Interviewer: The starting design is a 68-residue minibinder against a TetR family transcriptional regulator.

The target sequence is MADSDRAAGTSVSLTLQDRPRPERADAARNRRILLDAAARILRDDGVAALSMETVAAAAGVGIGTVYRRFGDRSGLAYALLDQHERTFQAGFMFGAPPLGPGAPAADRLHAFLHRCVDLLSEQAEILAMAESSSQHYQTGAYGVRRRHISMLLDEINPELDATYLADALLATLSGRLFLHQNTDDGMSADRIKSGLDQLLRGITG

The binder starts as EGNYEKLSKKQLKNKRDSLEKMIKKYEEMGDDMDDIDRKLYETYKRNRKIVLELIEKKDLSGDDDDDD

Predicted starting complex, target first:
Amino acid sequence: MADSDRAAGTSVSLTLQDRPRPERADAARNRRILLDAAARILRDDGVAALSMETVAAAAGVGIGTVYRRFGDRSGLAYALLDQHERTFQAGFMFGAPPLGPGAPAADRLHAFLHRCVDLLSEQAEILAMAESSSQHYQTGAYGVRRRHISMLLDEINPELDATYLADALLATLSGRLFLHQNTDDGMSADRIKSGLDQLLRGITG
Amino acid sequence: EGNYEKLSKKQLKNKRDSLEKMIKKYEEMGDDMDDIDRKLYETYKRNRKIVLELIEKKDLSGDDDDDD
Repeated sequence: MADSDRAAGTSVSLTLQDRPRPERADAARNRRILLDAAARILRDDGVAALSMETVAAAAGVGIGTVYRRFGDRSGLAYALLDQHERTFQAGFMFGAPPLGPGAPAADRLHAFLHRCVDLLSEQAEILAMAESSSQHYQTGAYGVRRRHISMLLDEINPELDATYLADALLATLSGRLFLHQNTDDGMSADRIKSGLDQLLRGITG
Repeated sequence: EGNYEKLSKKQLKNKRDSLEKMIKKYEEMGDDMDDIDRKLYETYKRNRKIVLELIEKKDLSGDDDDDD
């Protein structure tokens, strides 16, 4: 596993698939160059323009290098999301309450779901691209979010089917659904949060 | 970073208690933990250690959150 988690100290370094080996400094620099190129394409030309080919061309490398680094388009999406996911994980595992420890579980779950909507508002297209992977539900990011929600639900009410309800809540937070709700239907992020508040009240009483 | 060094002793104790609840849930899972669970468990234990050390620093310096 890469040694990049020393700076956080408070986050879990969970990335897509096992990548156990330490990165050499030149490999880390090359990864950053590729991700910077990908981020620029995404910002300037949109997610439809983002491909292994366009990243290779923008970074001035062979396409094989990009495939070796990211695997496929979904892997590229997860790599673009990684820093935001690390920041989010640090927040709910160690940060200030109510998102982090030091508040009742219901308040923590509420804050968690609202922050997911905030992240969707920023990143829905990339999340939708990442979700297209056949291995989406096996990713470390999905697993960590699922476990966090289920642990909070279990603390709130041990009678709940916490694992099913964690999956159900995460299904309402997909990038693809957000794009439909927000972009196509004009449903604001605040309205989506209010809907989640209604669901949460129904689940936790 | 130094953000957590500015928390009051009461805020740190609230964090400790919240972290202890999570750690206990993982310990009750025991061998049922998968790889993700084990990483989360280790992260929570590291965070508890940090919080306990900060509480100890407040005790040694005489800082006290008088509001219980």

How does it sit?

Designer: All structures and binding outcomes here are computed, and none are measured. The binder's second helix runs along the target's P101 and G102 loop to helical M151, D154 and E155. Its third helix covers target M93, F94, V144 and R147, while Y4 in its first helix also meets F94.

Interviewer: The first trial is T43F. Is it predicted to lose affinity relative to the starting design, our reference?

Designer: Yes, a great deal. Binder T43, in the third helix, rests against target M93, but with phenylalanine no reliable pose emerges. The ring may be too bulky for this arrangement.

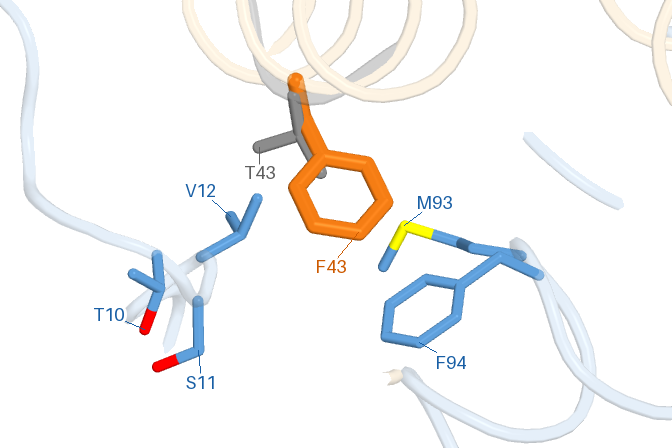
T43F near target M93 and F94, with the old side chain gray, the new one orange and target residues blue. Throughout, dashed lines are the polar contacts of just the one model drawn; some don't hold up in repeat predictions, and the text doesn't count them.

Interviewer: Would L19Y make predicted binding worse or better?

Designer: Better. Binder L19, in the second helix, lies against target P101. Tyrosine keeps that contact and adds a hydrogen bond to the target's M93 backbone, which plausibly anchors the helix. The pose shifts and binder Y4 loosens from target F94. This variant becomes the reference.

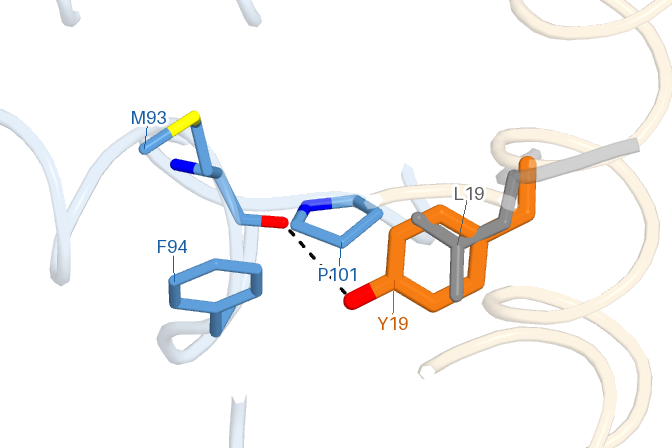
L19Y beside target M93, F94 and P101.

Interviewer: Would M22L be expected to bind more weakly than the reference, or more strongly?

Designer: Probably neither, so M22 stays. Both side chains pack from the second helix against target M151, which seems content with either hydrophobic partner.

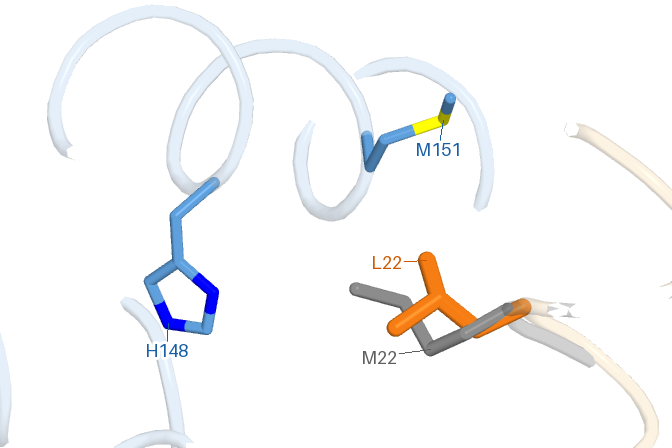
M22L beside target H148 and M151.

Interviewer: Is the variant with E1M, Y4W and K15V predicted to be the better binder?

Designer: Yes, and it becomes the reference. Binder E1 has no stable contact and Y4 only grazes target F94. Now M1 packs against target A90 and F94, and W4 against G9 and F94. V15 gives up the lysine's backbone hydrogen bonds but stays on target P101.

The pose shifts, giving binder D34 a salt bridge to target R147, while binder T43 and N47 leave F94. Covering that aromatic ring with larger hydrophobic groups may help, but no substitution can be credited alone.

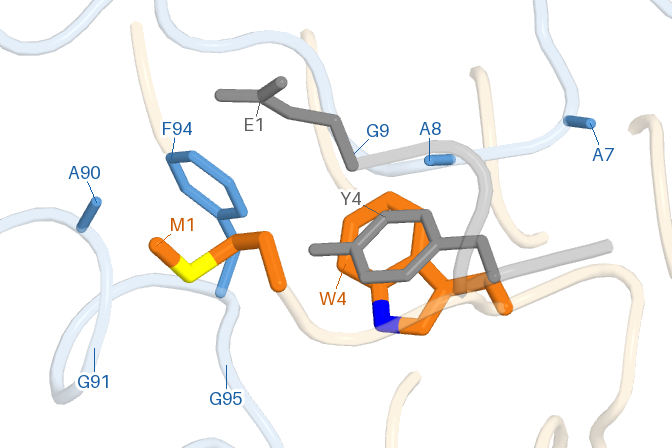
E1M and Y4W near target G9, A90 and F94, with the old binder laid onto the new pose.

Interviewer: For predicted binding, is Y26F an upgrade or a downgrade?

Designer: A sideways move, so Y26 stays. This second-helix ring touches target M151, and without its hydroxyl it also packs against R147. Binder D34 loses its salt bridge to that arginine, so gains and losses may cancel.

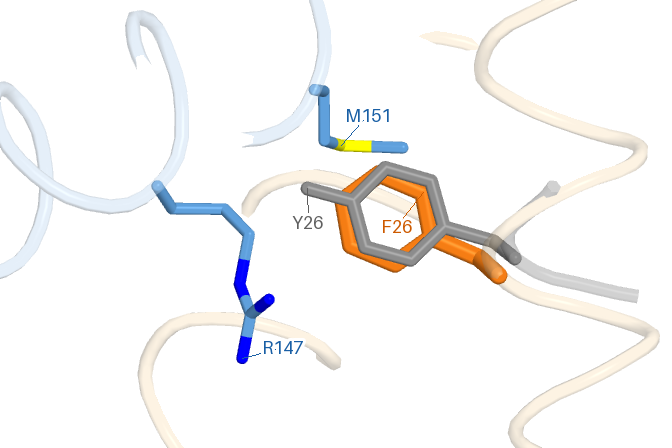
Y26F beside target R147 and M151.

Interviewer: Does G2A lose affinity in the predictions?

Designer: No, affinity is about preserved, and the reference stands. Glycine in the first helix only skims the target, whereas alanine settles against its G95 and A96. Binder W4 and E5 lose contact with target G9 and A7, perhaps offsetting that.

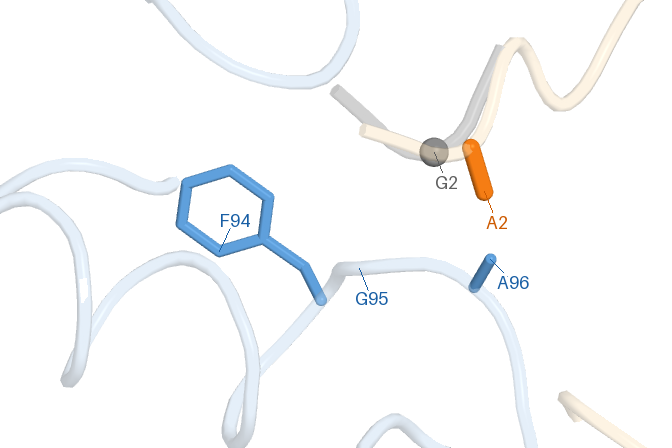
G2A beside target F94, G95 and A96.

Interviewer: Would E5D, Y19K and I36L together make modelled binding worse or better?

Designer: Much worse, with no dependable pose. In the reference, binder E5 touches target A7, Y19 bonds to the M93 backbone, and I36 packs against L16, G143 and R147. Removing the helpful tyrosine is a reasonable suspect, but the three effects cannot be separated.

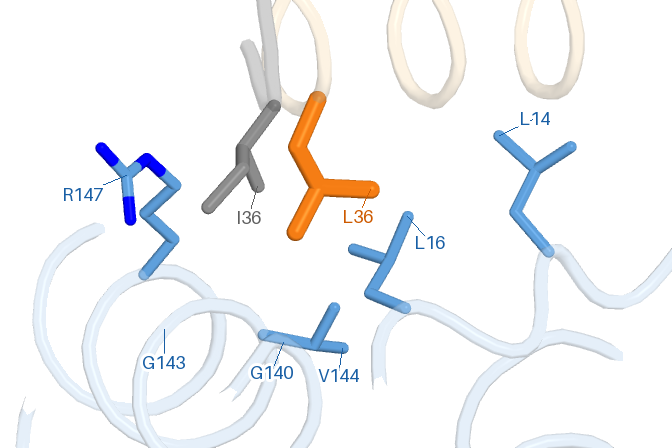
I36L near target L16, G143 and R147, with the variant laid onto the earlier design's pose.

Interviewer: With N14H, Y44L and L54A, would you expect weaker or stronger binding?

Designer: Far weaker, most likely. Binder H14 keeps the asparagine's contact with target G102. L44 keeps the tyrosine's contact with M93 and adds F94, while A54 loses a faint touch on A7. The pose shifts and binder W4 comes off target G9 and F94. That loss may matter, though which substitution causes it is unclear.

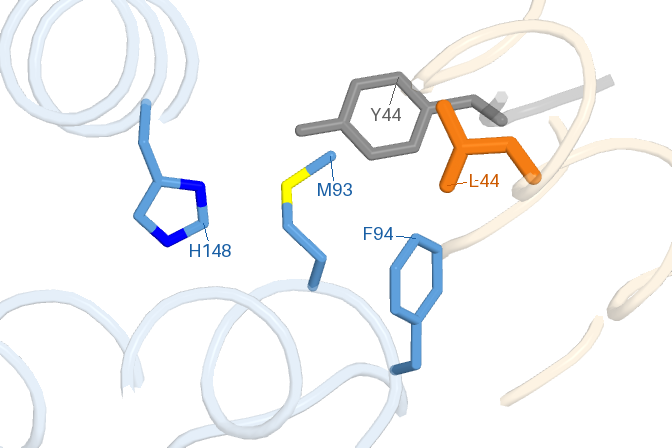
Y44L beside target M93, F94 and H148.

Interviewer: Is K39D predicted to be the better binder?

Designer: No, it is comparable, so K39 stays. This third-helix lysine packs against target L14 and L16. Aspartate keeps L14, drops L16 and forms a salt bridge with target R19. A well-matched charge pair evidently need not bring a net gain.

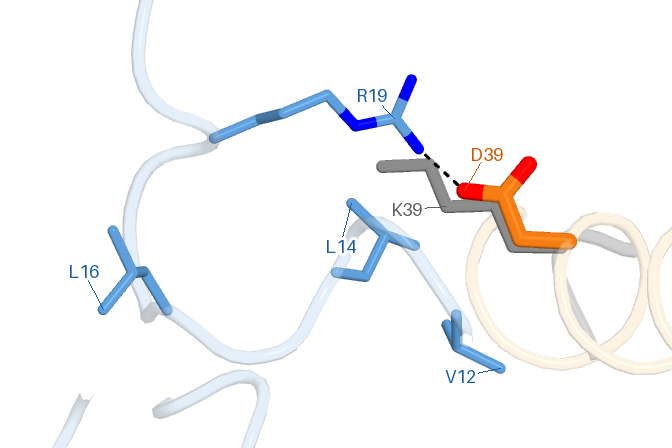
K39D beside target L14, L16 and R19.

Interviewer: Is the combination of L7Y, N14A, K25H and T43I a predicted upgrade or downgrade?

Designer: An upgrade, and the new reference. Binder H25 replaces the lysine's salt bridge to target D154 with a hydrogen bond and packing, while staying against M151. A14 still meets target G102. Y7 brushes the target's G95 to P97 loop, where leucine has no steady contact, and I43 gives up the threonine's contact with M93.

Binder M22 also regains target M151, though Y26 loosens from it. A closer fit around M151 and D154 could explain the gain, but no substitution is isolated.

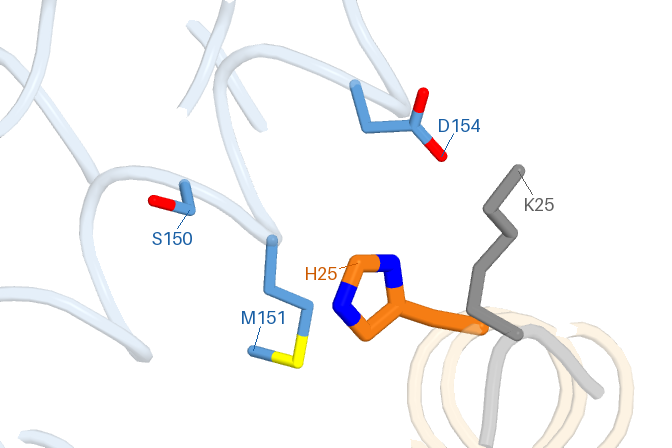
K25H beside target S150, M151 and D154.

Interviewer: Is N47Q computed to lose affinity?

Designer: No, it roughly holds, and N47 stays. Asparagine in the third helix just grazes target M93 and F94, whereas the longer glutamine packs against F94. Binder W4 loses that same ring, so this looks like an exchange of partners.

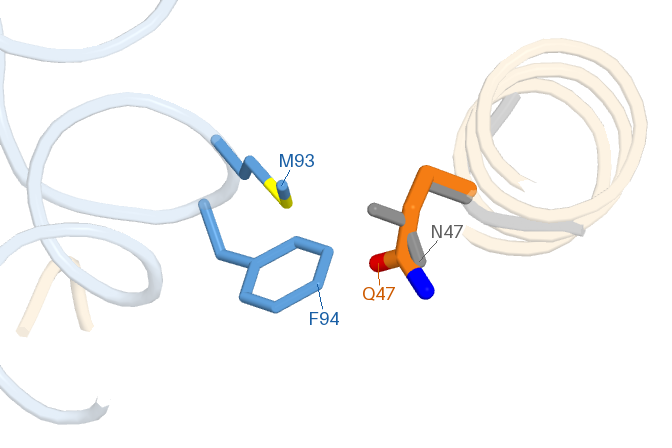
N47Q beside target M93 and F94.

Interviewer: Would D34L make predicted binding worse or better?

Designer: Neither, so D34 remains. This loop aspartate forms a salt bridge with target R147, which leucine hardly reaches. Binder D37 also pairs with that arginine and now packs against it, which may make D34 dispensable.

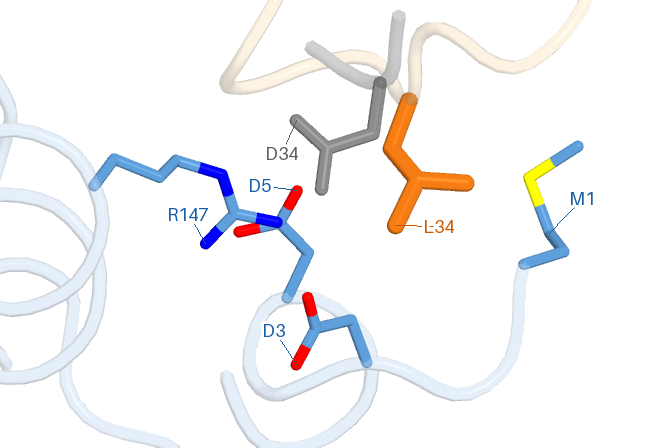
D34L near target R147 and the target's M1, D3 and D5.

Interviewer: Would W4F, Y7M, V15Y and S18I be expected to bind more weakly or more strongly?

Designer: Much more weakly, with no convincing pose. In the reference, binder W4 covers target F94, Y7 skims the loop beyond it, and V15 and S18 flank P101. Isoleucine lacks the hydroxyl with which serine can bond to the target's G102 backbone, and larger residues at 15 and 18 may crowd the loop. The culprit remains unresolved.

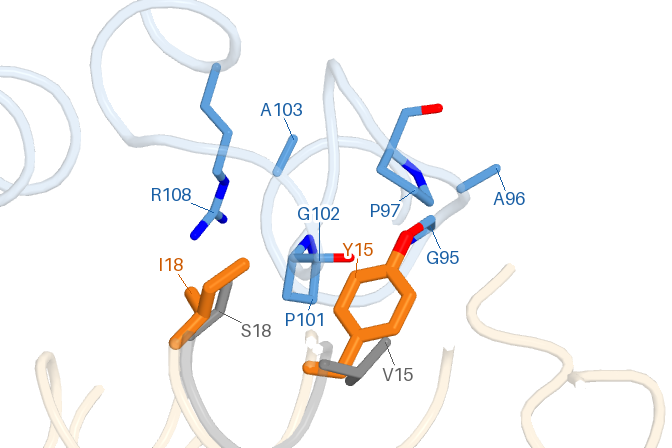
S18I and V15Y near target P101, G102 and R108, with the variant laid onto the earlier design's pose.

Interviewer: Is the variant with M1Y, K21L, I36V and Y44A predicted to bind better?

Designer: No, far worse, and its placement is uncertain. Leucine cannot keep binder K21's salt bridge to target E155. The other substitutions alter M1 on target F94, shorten I36 on R147 and remove Y44's ring from M93. Several supports change at once, so none takes the blame alone.

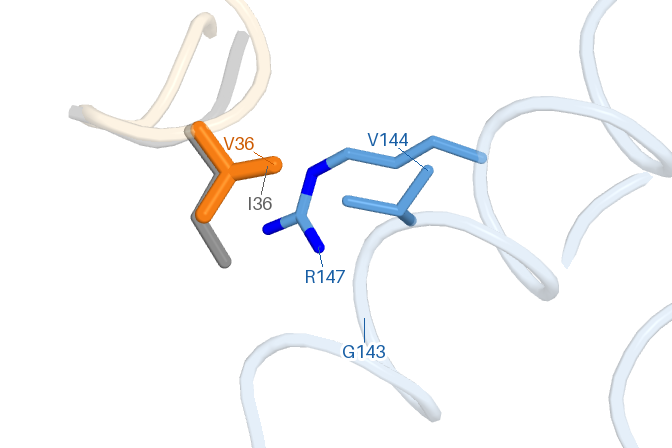
I36V near target G143, V144 and R147, with the variant laid onto the earlier design's pose.

Interviewer: Do Y19F, Y26S, I43F and N47S make a predicted upgrade or downgrade?

Designer: A large downgrade. Binder F19 keeps target P101 but loses the hydrogen bond to M93. The serines give up faint contacts, at 26 with target R147 and M151, and at 47 with M93 and F94. F43 reaches target M93 and F94, unlike isoleucine, but the pose shifts and binder Y44 leaves M93. Both the missing hydroxyl and the bulky F43 fit earlier trials as possible causes.

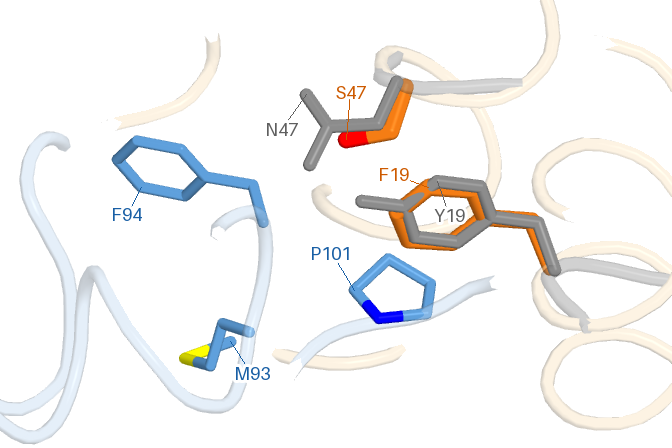
Y19F and N47S beside target M93, F94 and P101.

Interviewer: Does Y44E lose predicted affinity?

Designer: Yes, heavily. Tyrosine in the third helix packs against target M93, which glutamate scarcely touches. Binder D34 and I36 also lose target R147, despite new contacts from M22 and Y26. A charged carboxylate is probably a poor replacement for a broad ring against methionine.

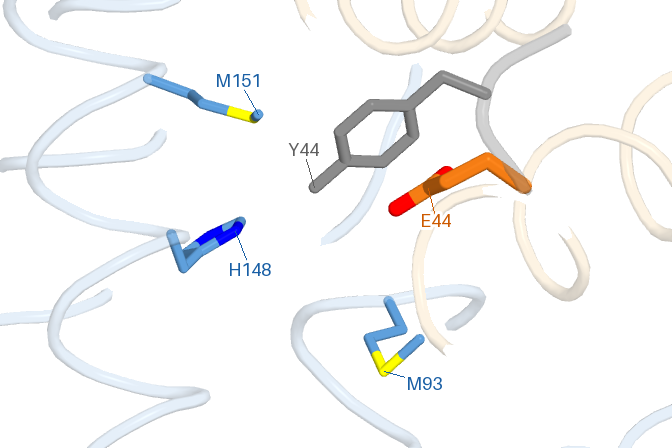
Y44E beside target M93, H148 and M151.

Interviewer: Would Y7L, Y19F, H25D and D37E make modelled binding worse or better?

Designer: Much worse, with no trustworthy pose. Binder Y7's light loop contact and D37's salt bridge to target R147 are both altered, and F19 again lacks the hydroxyl. Replacing H25 with aspartate would put a negative charge beside target D154. Repulsion is plausible, but is not tested alone.

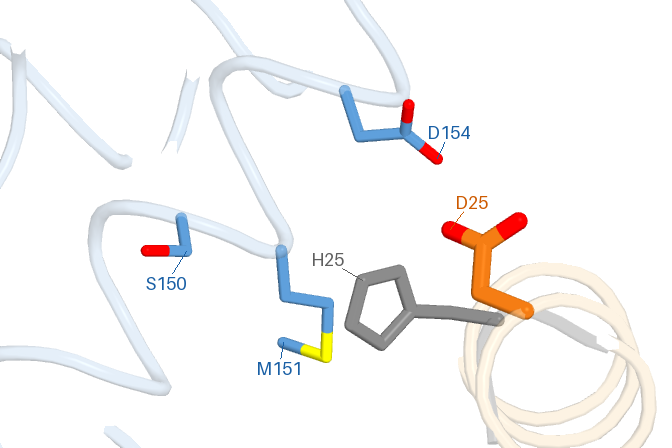
H25D near target M151 and D154, with the variant laid onto the earlier design's pose.

Interviewer: Would A14G, V15A and I36E be expected to bind more weakly or more strongly?

Designer: Far more weakly, and no pose is secure. The first two trim the binder's contacts with target G102 and P101, and glycine may loosen the helix. Glutamate could in principle pair with target R147, but it replaces an isoleucine that packs there. Any of these could contribute.

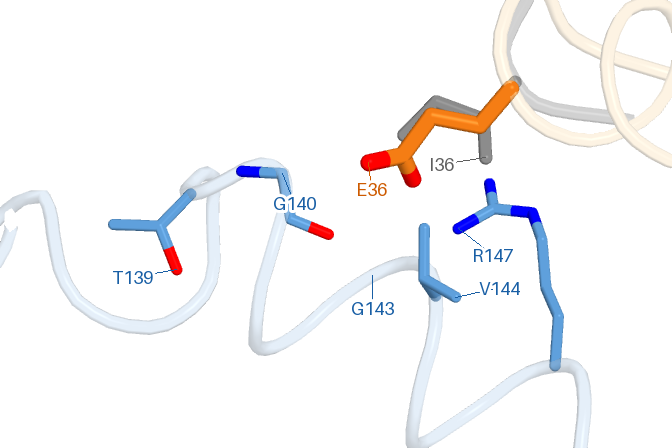
I36E near target G143, V144 and R147, with the variant laid onto the earlier design's pose.

Interviewer: Which design comes out best overall?

Designer: The one carrying E1M, Y4W, L7Y, N14A, K15V, L19Y, K25H and T43I. It is predicted to bind far better than the start, with a confidently modelled interface.

Its sequence is MGNWEKYSKKQLKAVRDSYEKMIKHYEEMGDDMDDIDRKLYEIYKRNRKIVLELIEKKDLSGDDDDDD

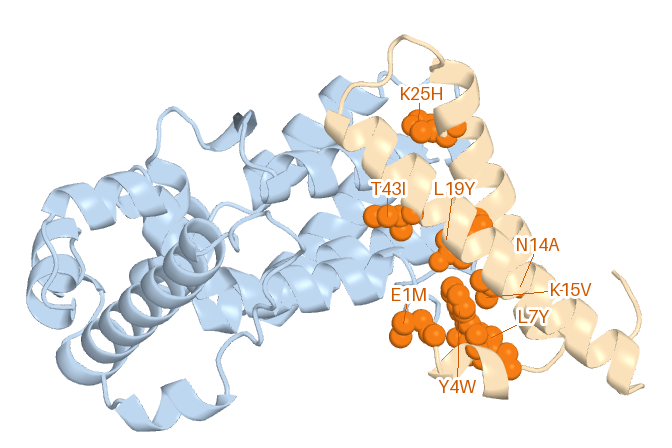
The final complex, with the target pale blue, the binder pale orange and side chains that differ from the start as orange spheres.

Interviewer: What does this target want from a binder?

Designer: The predictions favor hydrophobic cover for target M93 and F94, supplied by binder M1, W4, L40 and Y44. The clearest single gain is tyrosine at binder position 19, which packs against target P101 while bonding to the M93 backbone. Compact A14, V15 and S18 line the target's P101 and G102 loop, though their individual worth is untested.

Along the target's helix, the favored design puts hydrophobic M22 against M151, H25 against D154, positive K21 against E155, and I36 and acidic D37 against R147. Binder positions 2, 22, 26, 34, 39 and 47 each tolerate the substitution tried there alone.

The predictions argue most directly against phenylalanine at 43 and glutamate at 44. From grouped substitutions only, they also discourage losing Y19's hydroxyl, crowding or trimming the loop contacts, and putting acids at 25 or 36. An added contact is not enough in itself, since it often comes with a loss elsewhere.